User: The target is a response regulator receiver protein: MSQHRQRLFIVEDEERIRHNLLLFFEDYEDELEVRTAATAEEALERLREEQADICLVDMRLPGINGNEFIRIAGEMGYCEHYLLHTGSIDLLDPETLAEIGLTSDDAFIKPCDLHEILHRIRQLRQQSES

The starting nanobody is: QVQLQESGGGLVQAGGSLRLSCAASGHTPAIMVTGWFRQAPGKEREFVGAIRSRNGRTSYADSVKDRFTISRDNAKNTVYLEMNNLKPEDTAVYYCAAMWHNPIDVGNENLYHYWGQGTQVTVSS

All structures and binding effects here are computed predictions, not measurements.

Numbering each chain sequentially, what does the binder edit Y114R do?

Advisor: It is predicted to diminish binding, so the starting design remains the parent sequence. Y114, in the binder's CDR3 loop, only grazes target E75. Arginine might seem a good partner for that acid, but the variant has no reliably modelled pose. The aromatic ring may matter more than charge.

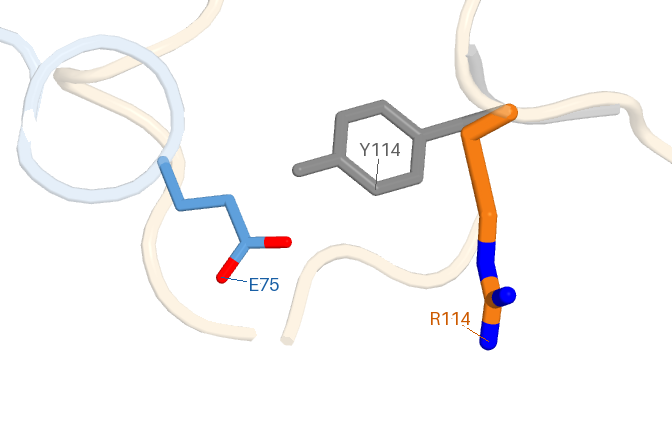
Y114R beside target E75, with the old side chain gray, the new one orange and the target's residues blue. Each close-up shows one of several predicted models, with close polar atoms joined by dashes; the text follows the consensus of the predictions, so the two can differ.

User: What about H101N with I104G?

Advisor: Predicted affinity decreases, and neither edit is kept. In CDR3, H101 rests against target Y82, G101 and L102 and hydrogen-bonds to the G101 backbone, while binder I104 lies against target Q123 and L124. The new contacts are uncertain, but glycine has no side chain to replace isoleucine's packing, a plausible cost.

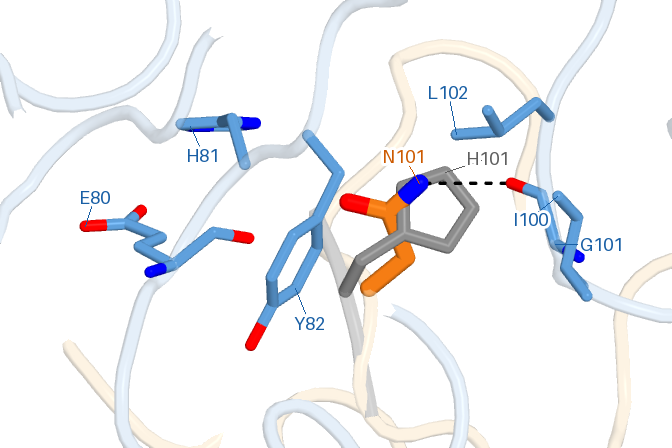
H101N with target E80, H81, Y82, I100, G101 and L102.

User: And H101R alone?

Advisor: This variant is predicted to bind worse and is dropped. It cannot be placed with confidence, but long, charged arginine may fit poorly where histidine meets target Y82 and the G101 backbone.

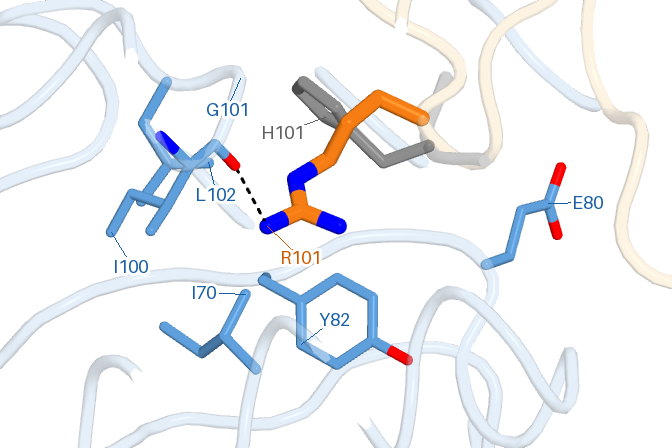
H101R with target I70, E80, Y82, I100, G101 and L102.

User: How do A30I and R52H fare together?

Advisor: They are expected to reduce affinity greatly, so the parent sequence stands. A30, in CDR1, skims target residues G74 to G77, and R52, in CDR2, leans on target Q127. Branched isoleucine may crowd the target, though without a trustworthy structure or separate edits, the cause stays open.

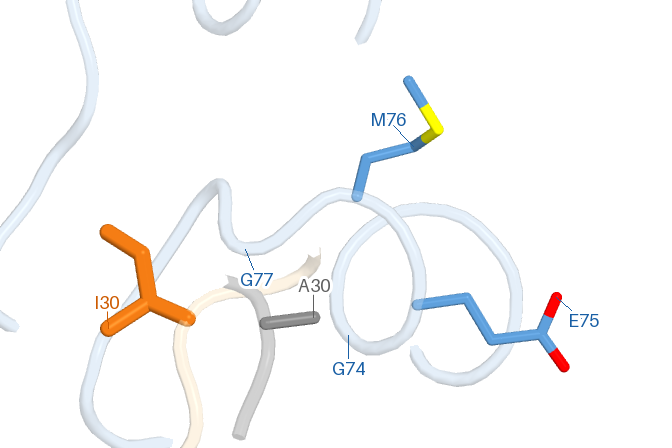
A30I with target G74, E75, M76 and G77.

User: What happens with R52Y and N110E?

Advisor: The pair is predicted to diminish binding and is set aside. Tyrosine replaces the arginine lying against target Q127, and glutamate adds a charge where CDR3's N110 brushes target A98. Neither new side chain can be located reliably, so the contacts do not explain the loss.

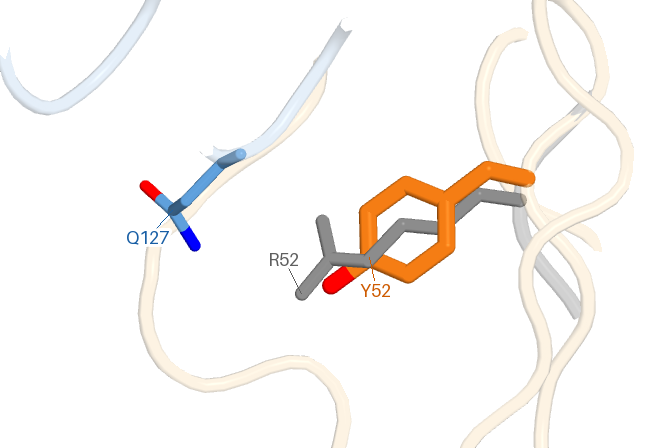
R52Y beside target Q127.

User: And A30V with Y114F?

Advisor: Predicted affinity decreases, leaving the parent sequence unchanged. Valine adds bulk near target G74 to G77, while phenylalanine removes a hydroxyl from the ring near target E75. The resulting pose is uncertain, and either edit could be responsible.

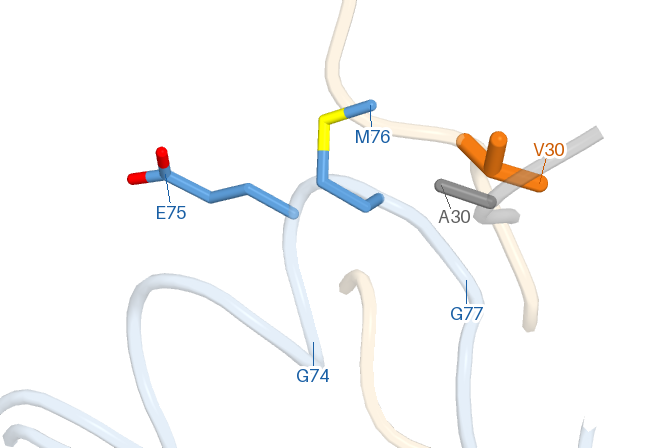
A30V with target G74, E75, M76 and G77.

User: What does Y114W do?

Advisor: It is predicted to boost binding and joins the parent sequence. Tryptophan makes only glancing contact with target E75, just as tyrosine does, so the contacts do not account for the gain. The larger ring might help support CDR3.

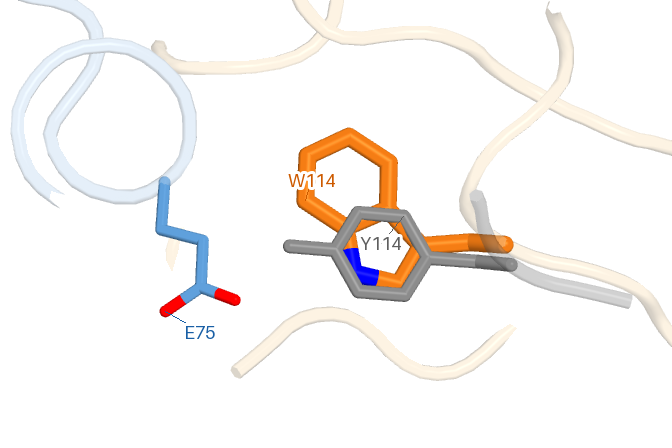
Y114W beside target E75.

User: What about A30V by itself on that background?

Advisor: The variant is predicted to bind much worse, so alanine stays. No dependable pose emerges, but this time the edit is isolated. Alanine's light contact with target G74 to G77 may reflect a space too tight for a branched side chain.

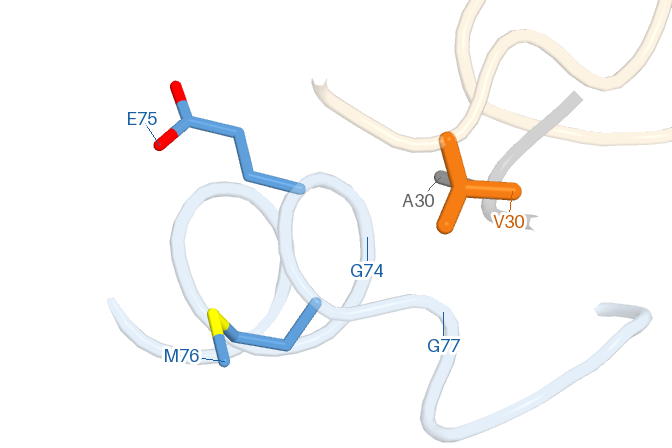
A30V next to target residues G74 to G77.

User: How about H101Q with W114Y?

Advisor: Predicted affinity decreases sharply, and both are discarded. W114Y undoes the earlier gain near target E75. Glutamine could in principle replace histidine's hydrogen bond to the target G101 backbone, but the model is too uncertain to show this, and its share of the loss is unknown.

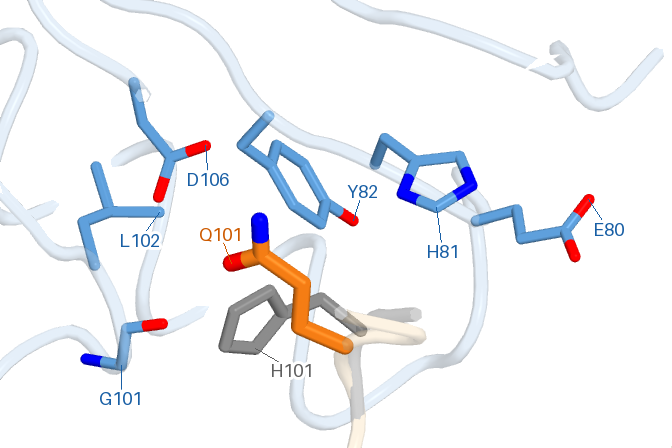
H101Q with target E80, H81, Y82, G101, L102 and D106.

User: What do R52G and H101N do together?

Advisor: They are expected to enhance affinity greatly, and both enter the parent sequence. Binder H101 hydrogen-bonds to the backbone of target G101, whereas N101 bonds to the backbones of both G101 and Y82 and still rests against Y82. Its short amide, both donor and acceptor, seems well suited to that bridge.

Binder G52 gives up arginine's hydrogen bond and packing with target Q127 and makes no lasting contact. Elsewhere, binder M32 gains contact with target G77, and binder R54 comes near the like-charged target R7. Glycine may let CDR2 settle differently, but neither edit can take sole credit. The earlier loss with H101N and I104G suggests that the accompanying changes matter.

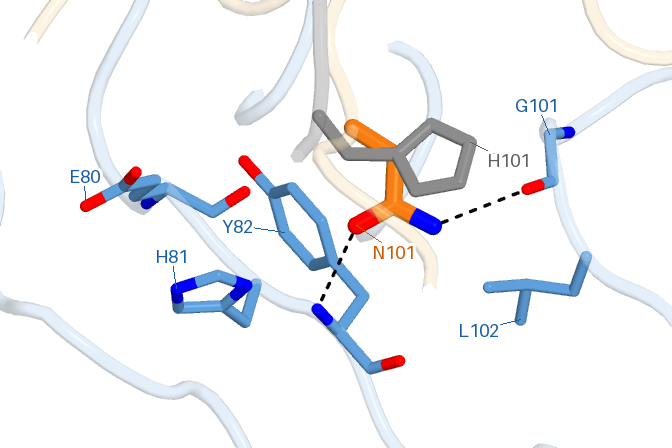
H101N with target E80, H81, Y82, G101 and L102.

User: And M32N with W100P?

Advisor: These edits are predicted to diminish binding severely and are not kept. In CDR3, W100 spreads across target R71, G74, E75, Y82 and I100 and hydrogen-bonds to the I100 backbone. In CDR1, M32 touches target G77 and E80. The variant's pose is unresolved, but proline lacks both the broad ring and its hydrogen-bond donor, and asparagine is shorter and more polar than methionine, so much packing is probably lost.

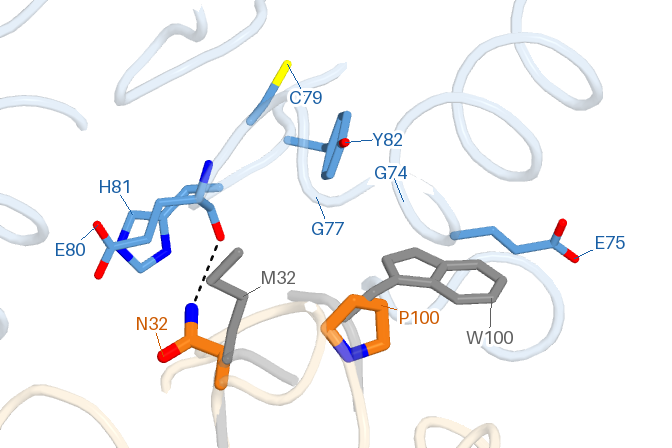
W100P and M32N with target G74, E75, G77, C79, E80, H81 and Y82.

User: What is the effect of N101V and L111N?

Advisor: Predicted affinity decreases steeply, so the parent sequence holds. Valine's side chain cannot make asparagine's hydrogen bonds to target Y82 and G101. L111N puts a polar group where a CDR3 leucine covers target A98, G101, L102 and T103. Either mismatch could hurt, and there is no reliable structure to distinguish them.

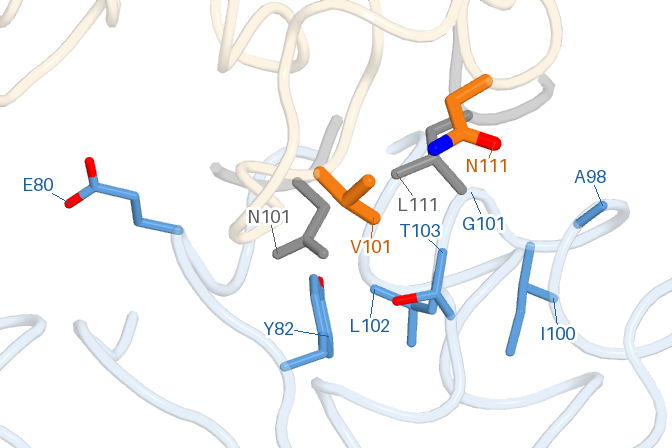
N101V and L111N with target E80, Y82, A98 and I100 to T103.

User: What about A30L and N110F?

Advisor: This variant is predicted to bind far worse and is dropped. Binder A30 now sits against target E75, while binder N110 only brushes target A98. Where the larger side chains go is unclear, though crowding at position 30 would agree with the valine and isoleucine variants.

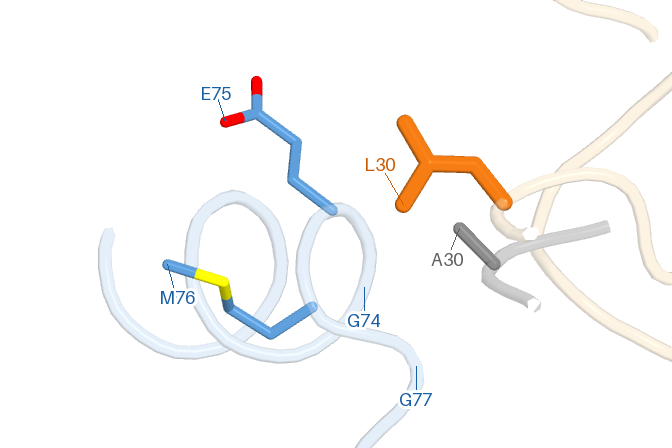
A30L with target G74, E75, M76 and G77.

User: How do N55P and N101L fare?

Advisor: They are expected to reduce affinity substantially, and neither is carried forward. N55, in CDR2, lightly touches target Q127 and S128, and proline could distort its loop. Leucine is near asparagine in size but cannot bridge the target Y82 and G101 backbones with hydrogen bonds. Both reasons are inferences, as the variant has no settled pose.

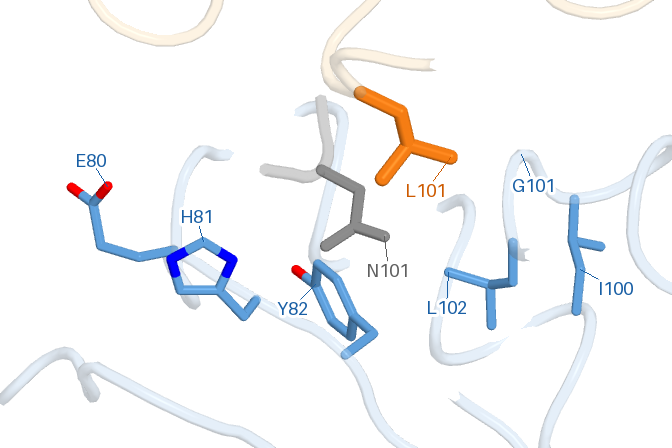
N101L with target E80, H81, Y82, I100, G101 and L102.

User: And N102D with H113W?

Advisor: Predicted affinity decreases greatly, so both CDR3 edits are rejected. Binder N102 nestles against target E80 and H81, hydrogen-bonding to both through its backbone and to E80 through its side chain. Aspartate would replace that side-chain donor with a negative charge beside an acid. Tryptophan adds bulk where binder H113 skims target E99 to G101. Repulsion is plausible, but the new arrangement is uncertain and neither edit is isolated.

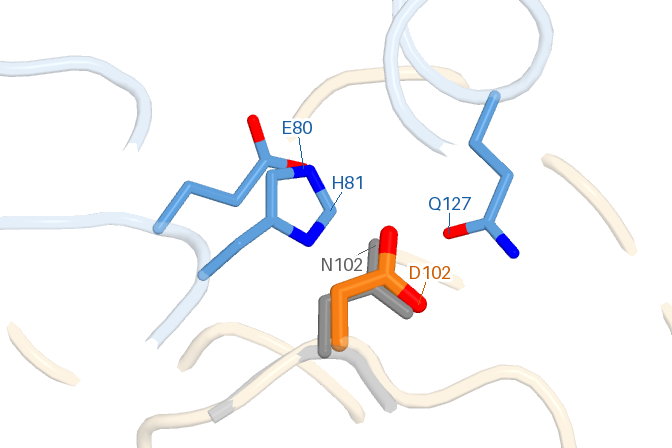
N102D, laid onto the parent sequence's pose, with target E80, H81 and Q127.

User: What happens with N55T and H113Q?

Advisor: The variant is predicted to bind better and becomes the parent sequence. Where binder N55 only grazes the target, T55 rests on target S128 and hydrogen-bonds to its backbone. Binder Q113 stays peripheral, much like histidine, near target A98 to G101. Binder R57 also gains packing with target S130, while binder W100 loses contact with target Y82. Threonine's hydroxyl and methyl groups offer a likely explanation, although Q113 may contribute.

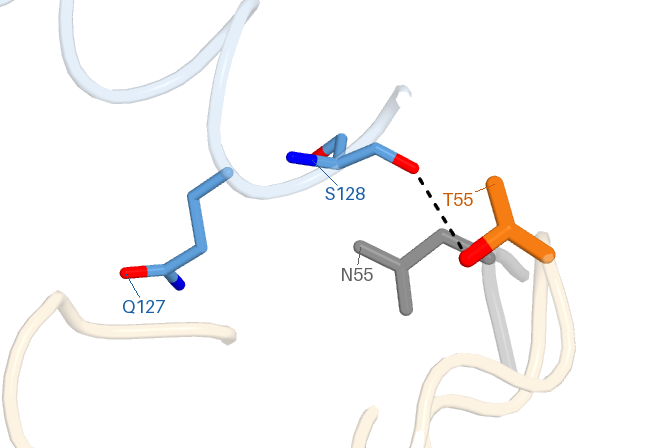
N55T beside target Q127 and S128.

User: What does N101S do?

Advisor: It is predicted to diminish binding strongly, so asparagine stays. Serine keeps the packing against target Y82 and the hydrogen bond to the G101 backbone, but loses the bond to the Y82 backbone. Binder T55 also loses its bond to target S128. Serine appears too short to span both backbone sites.

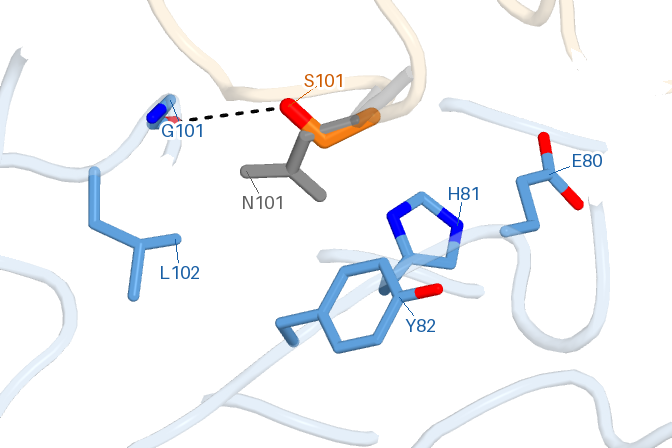
N101S with target E80, H81, Y82, G101 and L102.

User: Which design comes out best overall?

Advisor: The one carrying R52G, N55T, H101N, H113Q and Y114W. It is predicted to bind far better than the starting nanobody, and its interface is modelled with confidence.

Its sequence is: QVQLQESGGGLVQAGGSLRLSCAASGHTPAIMVTGWFRQAPGKEREFVGAIGSRTGRTSYADSVKDRFTISRDNAKNTVYLEMNNLKPEDTAVYYCAAMWNNPIDVGNENLYQWWGQGTQVTVSS

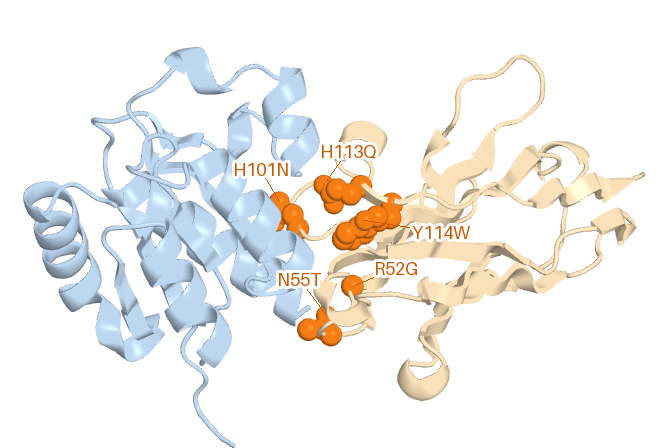
The whole final complex, with the target pale blue, the binder pale orange and side chains that differ from the start as orange spheres.

User: What does this target want from a binder?

Advisor: The predictions favor a CDR3 that combines hydrogen bonds to the target's backbone with nonpolar packing. Asparagine at binder position 101 bridges target Y82 and G101, and a neutral asparagine at 102 pairs with target E80 and H81. Around them, binder W100 covers the target helix from R71 to E75, binder I104 meets target Q123 and L124, and binder L111 lies over target A98 and G101 to T103. Support for positions 100, 102, 104 and 111 comes from contacts and paired edits only.

At the binder's edges, they favor a small alanine at 30, methionine at 32 against target G77 and E80, and tryptophan at 114. In CDR2, glycine at 52 and threonine at 55 are each favored alongside a partner edit, while R54 forms a salt bridge with target E80 and R57 hydrogen-bonds to target Q127 and S130.

The predictions argue against larger side chains at binder position 30, arginine at 114, and serine or arginine at 101. Less directly, they discourage nonpolar residues at 101, a negative charge at 102, and stripping away the hydrophobic bulk at 100, 104 or 111.